The target is a prophage protein, with the sequence: MTEANLQRNNYEGLCLAPDSFANNIHDLLCAVVVLQMSDNDAIKRTGDEVLEFARCYAEAAAEKELSS

The starting binder is a nanobody, numbered sequentially rather than by an antibody scheme: QVQLQESGGGLVAAGGSLRLSCAASGNTFSIIYTGWYRQAPGKERELVASIIYDGRTGYADSVKGRFTISRDNAKNTVYLAMASLKPEDTAVYYCAALALGPGGLRPSSADDLFYWGQGTQVTVSS

A model of the two together, with the target as the first chain:
Amino acid sequence: MTEANLQRNNYEGLCLAPDSFANNIHDLLCAVVVLQMSDNDAIKRTGDEVLEFARCYAEAAAEKELSS
Amino acid sequence: QVQLQESGGGLVAAGGSLRLSCAASGNTFSIIYTGWYRQAPGKERELVASIIYDGRTGYADSVKGRFTISRDNAKNTVYLAMASLKPEDTAVYYCAALALGPGGLRPSSADDLFYWGQGTQVTVSS
């Protein structure tokens, strides 16, 4: 595999392969739930940012599947 | 395990500038979020600026146009450039990171999700 192909299998250092993606998205969503339940507005806002990251990561994984 | 070390704080006159650094070590490849937070005496900790793995940034309204967050992936360091400093910017500044992977995000509470630095004091004199 070329260097470019290896980079397309990752999203900012996160593997897009199905097993790794599933574990990573599970951990991200658990963190979002905890962050968004906080009474602290800054921590809640961080939860919103992590959720948006999780959405983009899932989008990258879906796009990899379509281009394969 | 991720360790964070802040540096660059100090005493500065109002209107002055400082650049804070947050150097990461350990499993830095797993970091997906770095944020700068600050806490003044008697106040709650507040988010100042954040940067996500894909380069998107966020700022508190109170610092927009004056503070800039940036990242140097080669050095595993996140910076907070602070300009036009005001006395109300006086606080302990903390960097915090979220990381994935073994021993990563295993939440028991919101405060336990972050890897935190020890903090660096910024004091802005009038």
């Amino acid at each position: 595999m070329t260097e470019a192909n290896l980079q397309r299998n990752n999203y900012e250092g996160l593997c897009l392969a199905p097993d790794s993606f599933a574990n990573n998205i599970h951990d991200l969503l658990c963190a979002v739930v905890v962050l968004q339940m906080s009474d602290n507005d800054a921590i809640k806002r961080t939860g919103d940012e992590v959720l948006e990251f999780a959405r983009c990561y899932a989008e990258a994984a879906a796009e990899k599947e379509l281009s394969s | 395990q991720v360790q964070l070390q802040e540096s660059g704080g100090g005493l500065v006159a109002a209107g002055g500038s400082l650049r804070l650094s947050c150097a990461a070590s350990g499993n830095t490849f797993s970091i997906i979020y770095t944020g700068w937070y600050r806490q003044a005496p008697g106040k709650e900790r507040e988010l100042v600026a954040s940067i996500i793995y894909d380069g998107r940034t966020g700022y508190a309204d109170s610092v927009k146009g004056r503070f800039t967050i940036s990242r140097d992936n080669a050095k595993n360091t996140v910076y907070l450039a602070m300009a036009s400093l005001k006395p109300e910017d006086t606080a302990v500044y903390y960097c915090a990171a979220l990381a994935l992977g073994p021993g990563g995000l295993r939440p028991s509470s919101a405060d336990d999700l972050f890897y935190w630095g020890q903090g660096t004091q910024v004091t802005v004199s009038s």

All structures here are predicted, and every judgement of binding is computed from them rather than measured.

## Mutant 1: positions 54, 107 and 110

The first mutant changes aspartate 54 to serine, proline 107 to tyrosine and alanine 110 to valine. The original residues only graze the target, Asp54 at Tyr11 and Glu12 and the others around Val34. Predicted binding is essentially unchanged, so the starting design remains the reference. Tyr107 and Val110 now rest on target Cys30 and Ile43, respectively, but binder Ile52 leaves target Glu49, perhaps offsetting them.

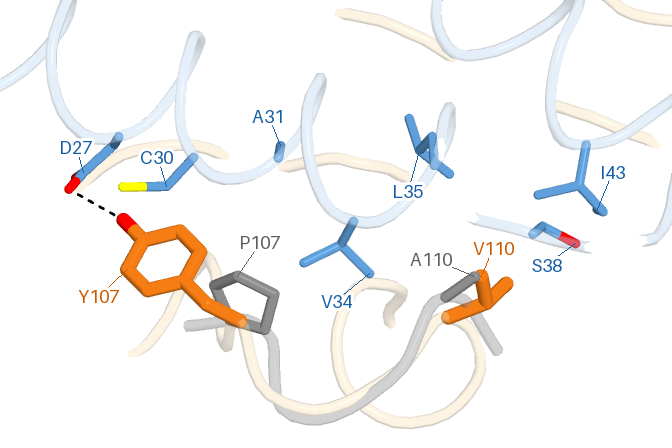
Proline 107 to tyrosine and alanine 110 to valine, with old side chains gray, new ones orange and target residues, including Cys30 and Ile43, blue. Dashes in these pictures mark polar contacts in a single prediction; the text goes by what most predictions agree on, which may be fewer bonds.

## Mutant 2: positions 32, 50 and 100

Isoleucine 32 to glutamate, serine 50 to arginine and leucine 100 to alanine alter all three binding loops. Ile32 lies against target Leu28 and Phe53, Ser50 hydrogen-bonds to Glu49, and Leu100 covers Leu14, Asn24 and Leu28. The result is a predicted loss. The mutant cannot be placed reliably, so its contacts are unknown, though stripping cover from a hydrophobic surface is a plausible cause.

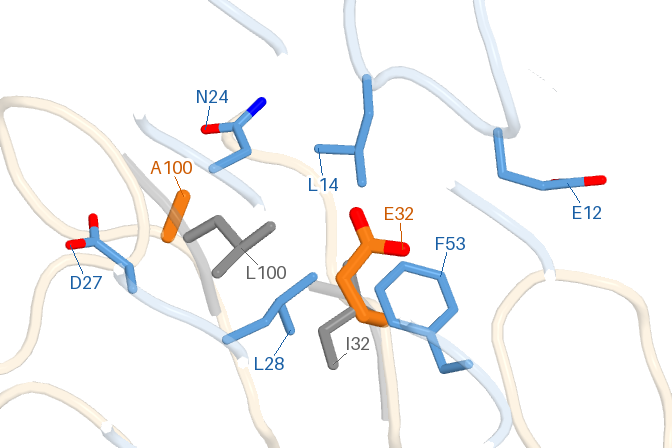
Isoleucine 32 to glutamate and leucine 100 to alanine, overlaid on the reference pose near target Leu14, Leu28 and Phe53.

## Mutant 3: position 53

Tyrosine 53 to methionine replaces a CDR2 ring that contacts target Glu12 and Phe53. A predicted gain makes this mutant the reference. Met53 keeps both partners and adds target Leu14, suggesting that a flexible, nonpolar chain fits this patch better.

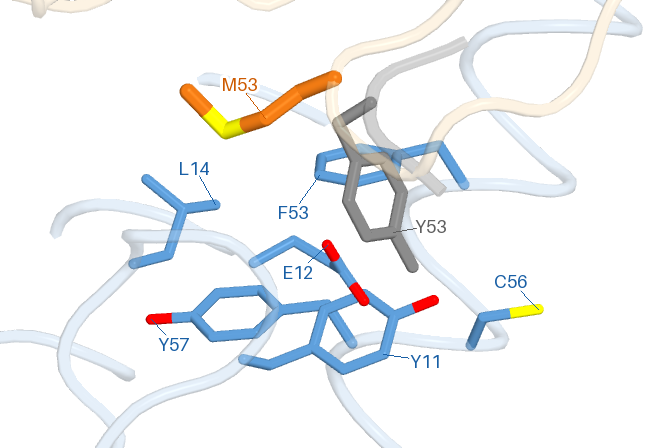
Tyrosine 53 to methionine beside target Glu12, Leu14 and Phe53.

## Mutant 4: positions 33, 50 and 101

Tyrosine 33 to threonine and serine 50 to tyrosine replace hydrogen-bond partners of target Thr46 and Glu49, while glycine 101 to phenylalanine enlarges a residue skimming Asp27. Together they bring a predicted loss. Tyr50 still bonds to Glu49 and Phe101 stays peripheral, but Thr33 scarcely reaches the target. Thr46 loses its hydrogen bonds with binder positions 33 and 37, along with packing, which may outweigh contacts gained elsewhere.

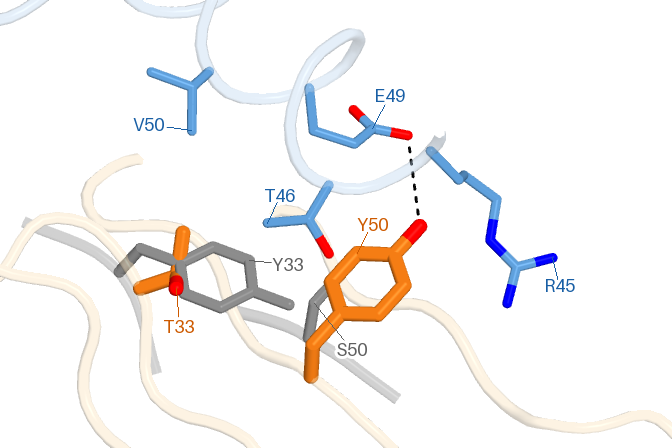
Tyrosine 33 to threonine and serine 50 to tyrosine near target Thr46 and Glu49.

## Mutant 5: positions 52 and 98

Isoleucine 52 to leucine and leucine 98 to isoleucine change only branching. Ile52 contacts target Glu49 and Phe53, whereas Leu98 brushes Leu35, Thr46 and Val50. The pair yields a predicted gain and is carried forward. Leu52 retains only Phe53, but binder Ile32 and Met53 reach target Leu14 and Tyr11, respectively. A subtle repacking may therefore be responsible, although binder Asp54 loses its hydrogen bond to Tyr11.

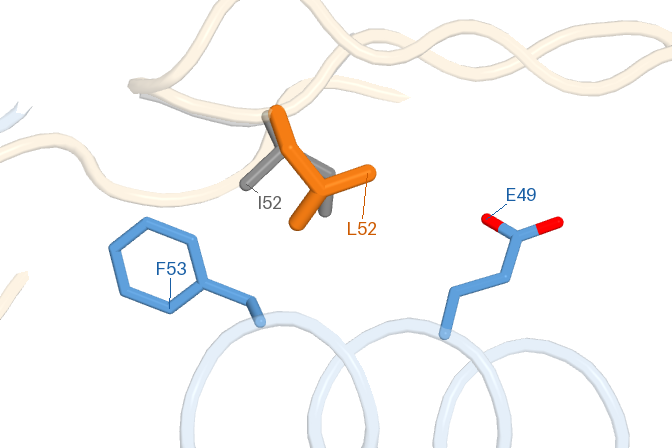
Isoleucine 52 to leucine beside target Glu49 and Phe53.

## Mutant 6: position 53

Methionine 53 to glutamate puts a charge where the binder meets target Tyr11, Leu14 and Phe53. A loss is predicted. Glu53 keeps Phe53 but trades the other two for Glu12, so reduced hydrophobic contact and neighbouring negative charges probably both contribute.

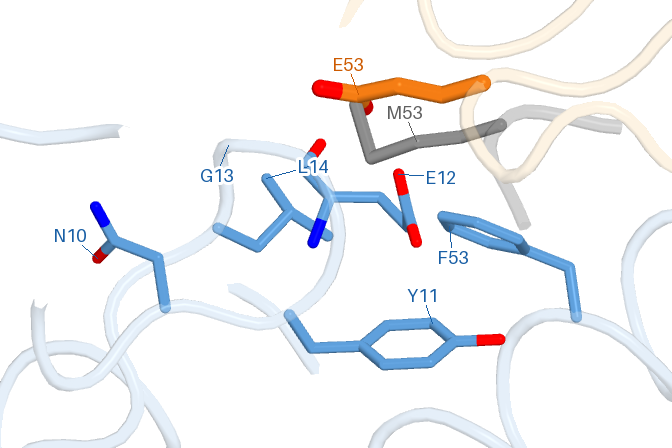
Methionine 53 to glutamate among target Tyr11, Glu12, Leu14 and Phe53.

## Mutant 7: positions 29, 33 and 58

This mutant combines phenylalanine 29 to serine, tyrosine 33 to phenylalanine and glycine 58 to asparagine. Tyr33 hydrogen-bonds to target Thr46 and lies across it, Glu49 and Val50, while Phe29 and Gly58 just reach Gly13 and Glu49. With a predicted gain, it becomes the reference. Phe33 preserves the ring's packing, so the hydroxyl appears dispensable. Ser29 remains marginal and Asn58 settles against Glu49, but no mutation can be credited alone.

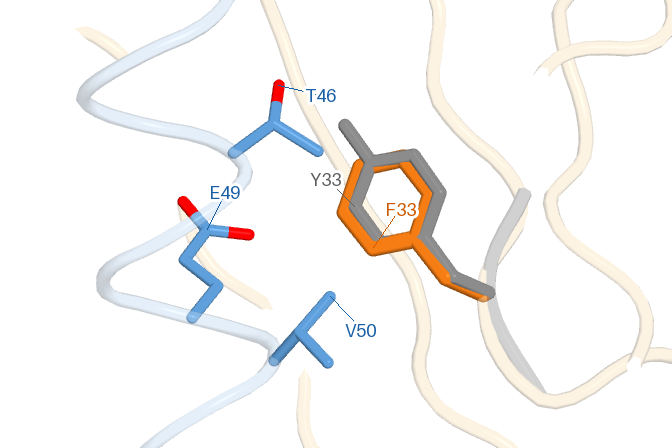
Tyrosine 33 to phenylalanine against target Thr46, Glu49 and Val50.

## Mutant 8: positions 29 and 100

Serine 29 to alanine alters a residue grazing target Glu12 and Gly13, and leucine 100 to phenylalanine one resting on Leu14 and Leu28. The prediction hardly moves, and the reference stands. Phe100 adds target Asn24 and Asp27, but binder Ile32 loses Leu28 and Val50, so the ring may merely redistribute contact.

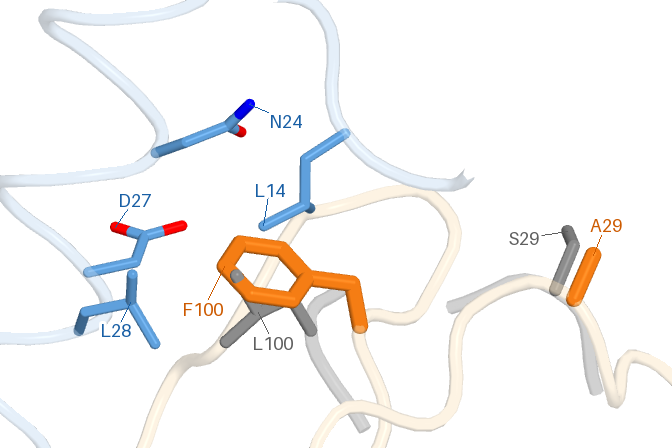
Leucine 100 to phenylalanine and serine 29 to alanine, with target Leu14, Asn24, Asp27 and Leu28.

## Mutant 9: positions 56, 104 and 114

Arginine 56 to lysine and glycine 104 to histidine accompany phenylalanine 114 to leucine. Arg56 skims target Glu52, Phe53 and Cys56, Gly104 skims Asp27, and Phe114 presses on Leu35, Ile43 and Thr46. The outcome is a predicted gain, and all three enter the reference. None of the new side chains makes firm contact, although framework Trp116 now meets target Ile43. The contacts do not readily explain this result.

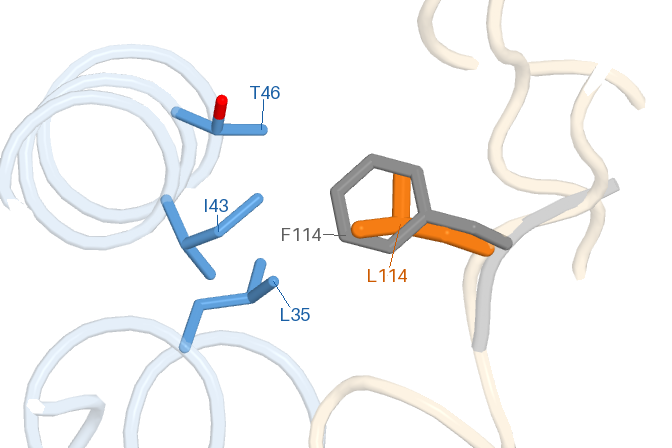
Phenylalanine 114 to leucine near target Leu35, Ile43 and Thr46.

## Mutant 10: positions 58 and 109

Asparagine 58 to glutamine lengthens a residue lying on target Glu49, and serine 109 to asparagine enlarges one brushing Val34. A predicted loss follows. Both keep their contacts, but in CDR3 Arg106 engages target His26 and Asp27 while Pro107 leaves Cys30 and Val34. Trading nonpolar packing for polar bonds may be unfavourable here.

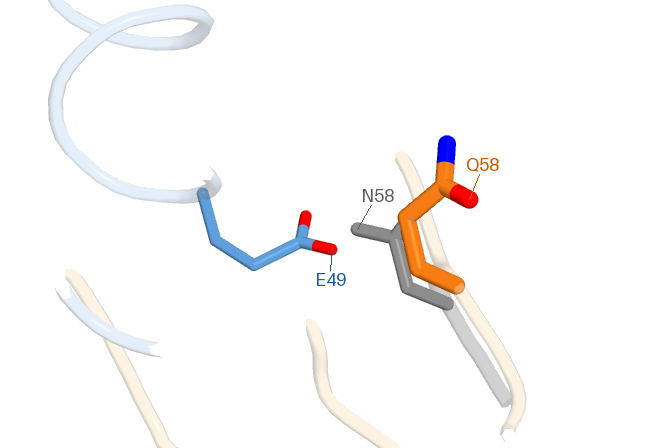
Asparagine 58 to glutamine beside target Glu49.

## Mutant 11: position 100

Leucine 100 to methionine unbranches a side chain touching target Leu14, Asp27 and Leu28. Neither gain nor loss is predicted, and leucine stays. Met100 gives up Leu14, and binder Ile32 and Pro107 shed some packing, suggesting tolerance of a looser fit.

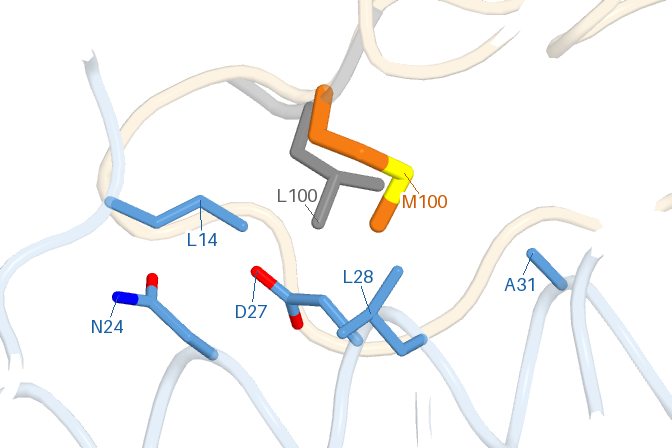
Leucine 100 to methionine near target Leu14, Asp27 and Leu28.

## Mutant 12: positions 98 and 101

Isoleucine 98 to leucine reverts a residue contacting target Leu35, while glycine 101 to arginine adds charge near Asp27. Predicted binding stays level, and neither is kept. Leu98 still meets Leu35 and Arg101 finds no steady partner, so either isomer seems to serve at position 98.

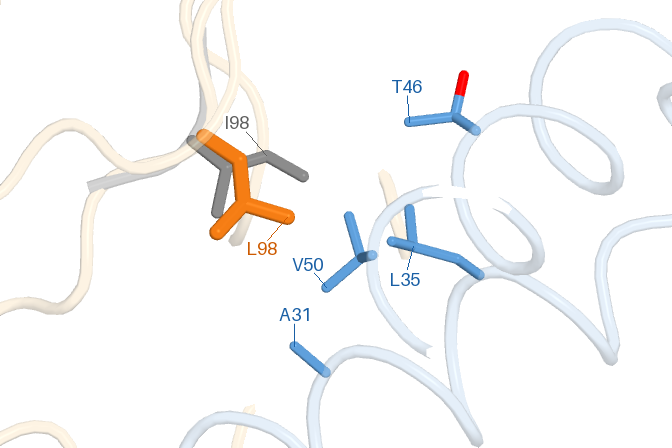
Isoleucine 98 to leucine near target Leu35, Thr46 and Val50.

## Mutant 13: position 107

Proline 107 to phenylalanine replaces a CDR3 residue seated on target Cys30 and Val34. The mutation is neutral in the prediction and is set aside. Phe107 meets target Ala31 instead, apparently exchanging one small hydrophobic patch for another.

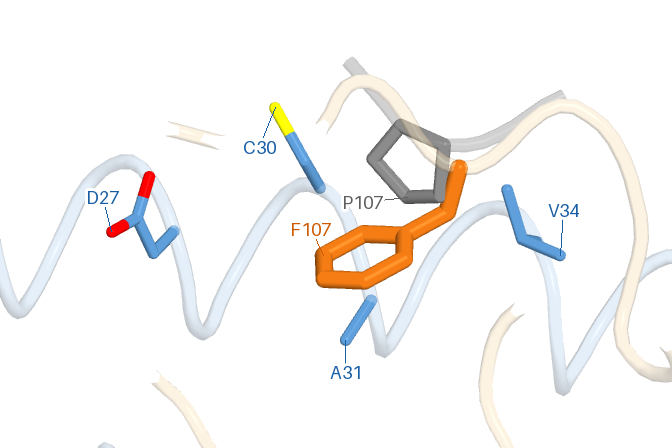
Proline 107 to phenylalanine beside target Cys30, Ala31 and Val34.

## Mutant 14: positions 30, 50 and 58

Serine 30 to alanine joins serine 50 to lysine and asparagine 58 to lysine. Ser30 grazes target Gly13, Ser50 hydrogen-bonds to Glu49, and Asn58 rests on that same glutamate. The predicted loss is large. Both lysines form salt bridges with Glu49, yet binder Phe33 and Leu47 lose target Val50 and Arg45, respectively. Crowding and desolvating two long, charged chains may cost more than the bridges return.

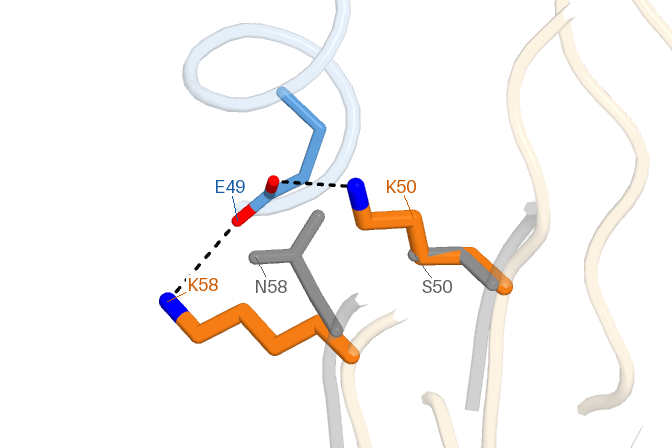
Serine 50 to lysine and asparagine 58 to lysine around target Glu49.

## Mutant 15: positions 30, 33 and 50

Here the mutations are serine 30 to phenylalanine, phenylalanine 33 to leucine and serine 50 to glutamate. Ser30 borders target Gly13, Phe33 spans Thr46, Glu49 and Val50, and Ser50 bonds to Glu49. They produce a large predicted loss. Although Phe30 gains target Leu14 and Leu28, Leu33 holds only Thr46, and Glu50 forfeits the hydrogen bond. Thinner packing and repulsion from Glu49 are likely contributors.

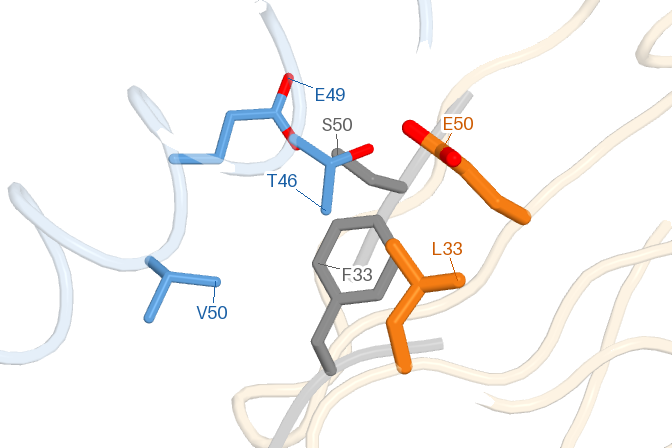
Phenylalanine 33 to leucine and serine 50 to glutamate near target Thr46, Glu49 and Val50.

## Mutant 16: positions 33, 100 and 109

Phenylalanine 33 to valine comes with leucine 100 to methionine and serine 109 to threonine. Phe33 covers target Thr46, Glu49 and Val50, Leu100 meets Leu14, Asp27 and Leu28, and Ser109 skims Val34. A large loss is predicted. Val33 hardly reaches its partners, Met100 lacks Leu14, and Thr109 stays peripheral. Since Met100 alone is neutral, the missing ring is the likeliest cause.

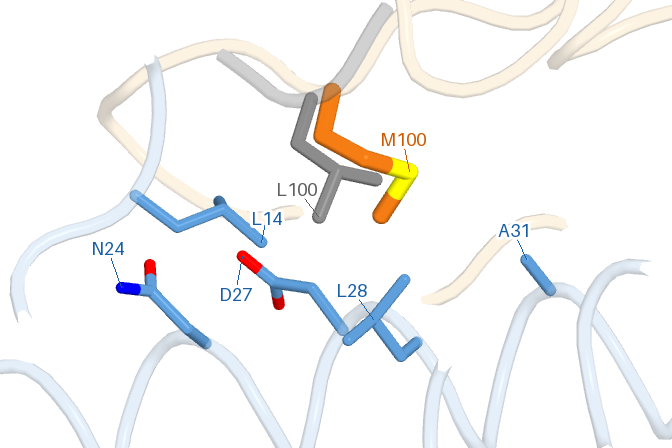
Leucine 100 to methionine beside target Leu14, Asp27 and Leu28.

## The resulting design

Mutant 9, which also carries the mutations of mutants 3, 5 and 7, is the best design, with a confidently modelled interface and a large predicted gain over the start.

Its sequence is: QVQLQESGGGLVAAGGSLRLSCAASGNTSSIIFTGWYRQAPGKERELVASILMDGKTNYADSVKGRFTISRDNAKNTVYLAMASLKPEDTAVYYCAAIALGPGHLRPSSADDLLYWGQGTQVTVSS

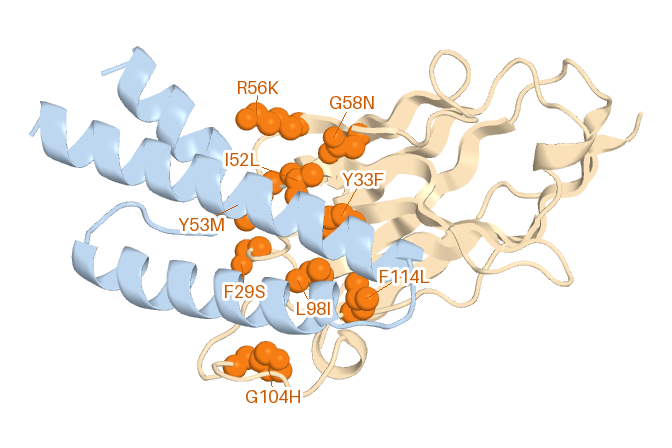
The final complex, with the target pale blue, the binder pale orange and side chains differing from the start as orange spheres.

The predictions favour hydrophobic cover of target Leu14, Leu28 and Phe53, supplied by binder Ile32, Leu52, Met53 and Leu100. Methionine outperforms tyrosine and glutamate at position 53, while position 100 also accepts phenylalanine or methionine. Along the target helix bearing Thr46, Glu49 and Val50, they favour an aromatic ring at binder position 33, hydrogen bonds from Tyr37 and a small Ser50, and a compact Asn58. Binder Ile98, Pro107, Leu113 and Trp116 add nonpolar contact from target Cys30 to Ile43, with some latitude at 98 and 107.

The changes to avoid are acidic residues facing the hydrophobic patch, smaller side chains at binder position 33, and bulky or charged ones at 50, even when they form a salt bridge. Apart from glutamate at 53, these cautions rest on mutants carrying several mutations at once.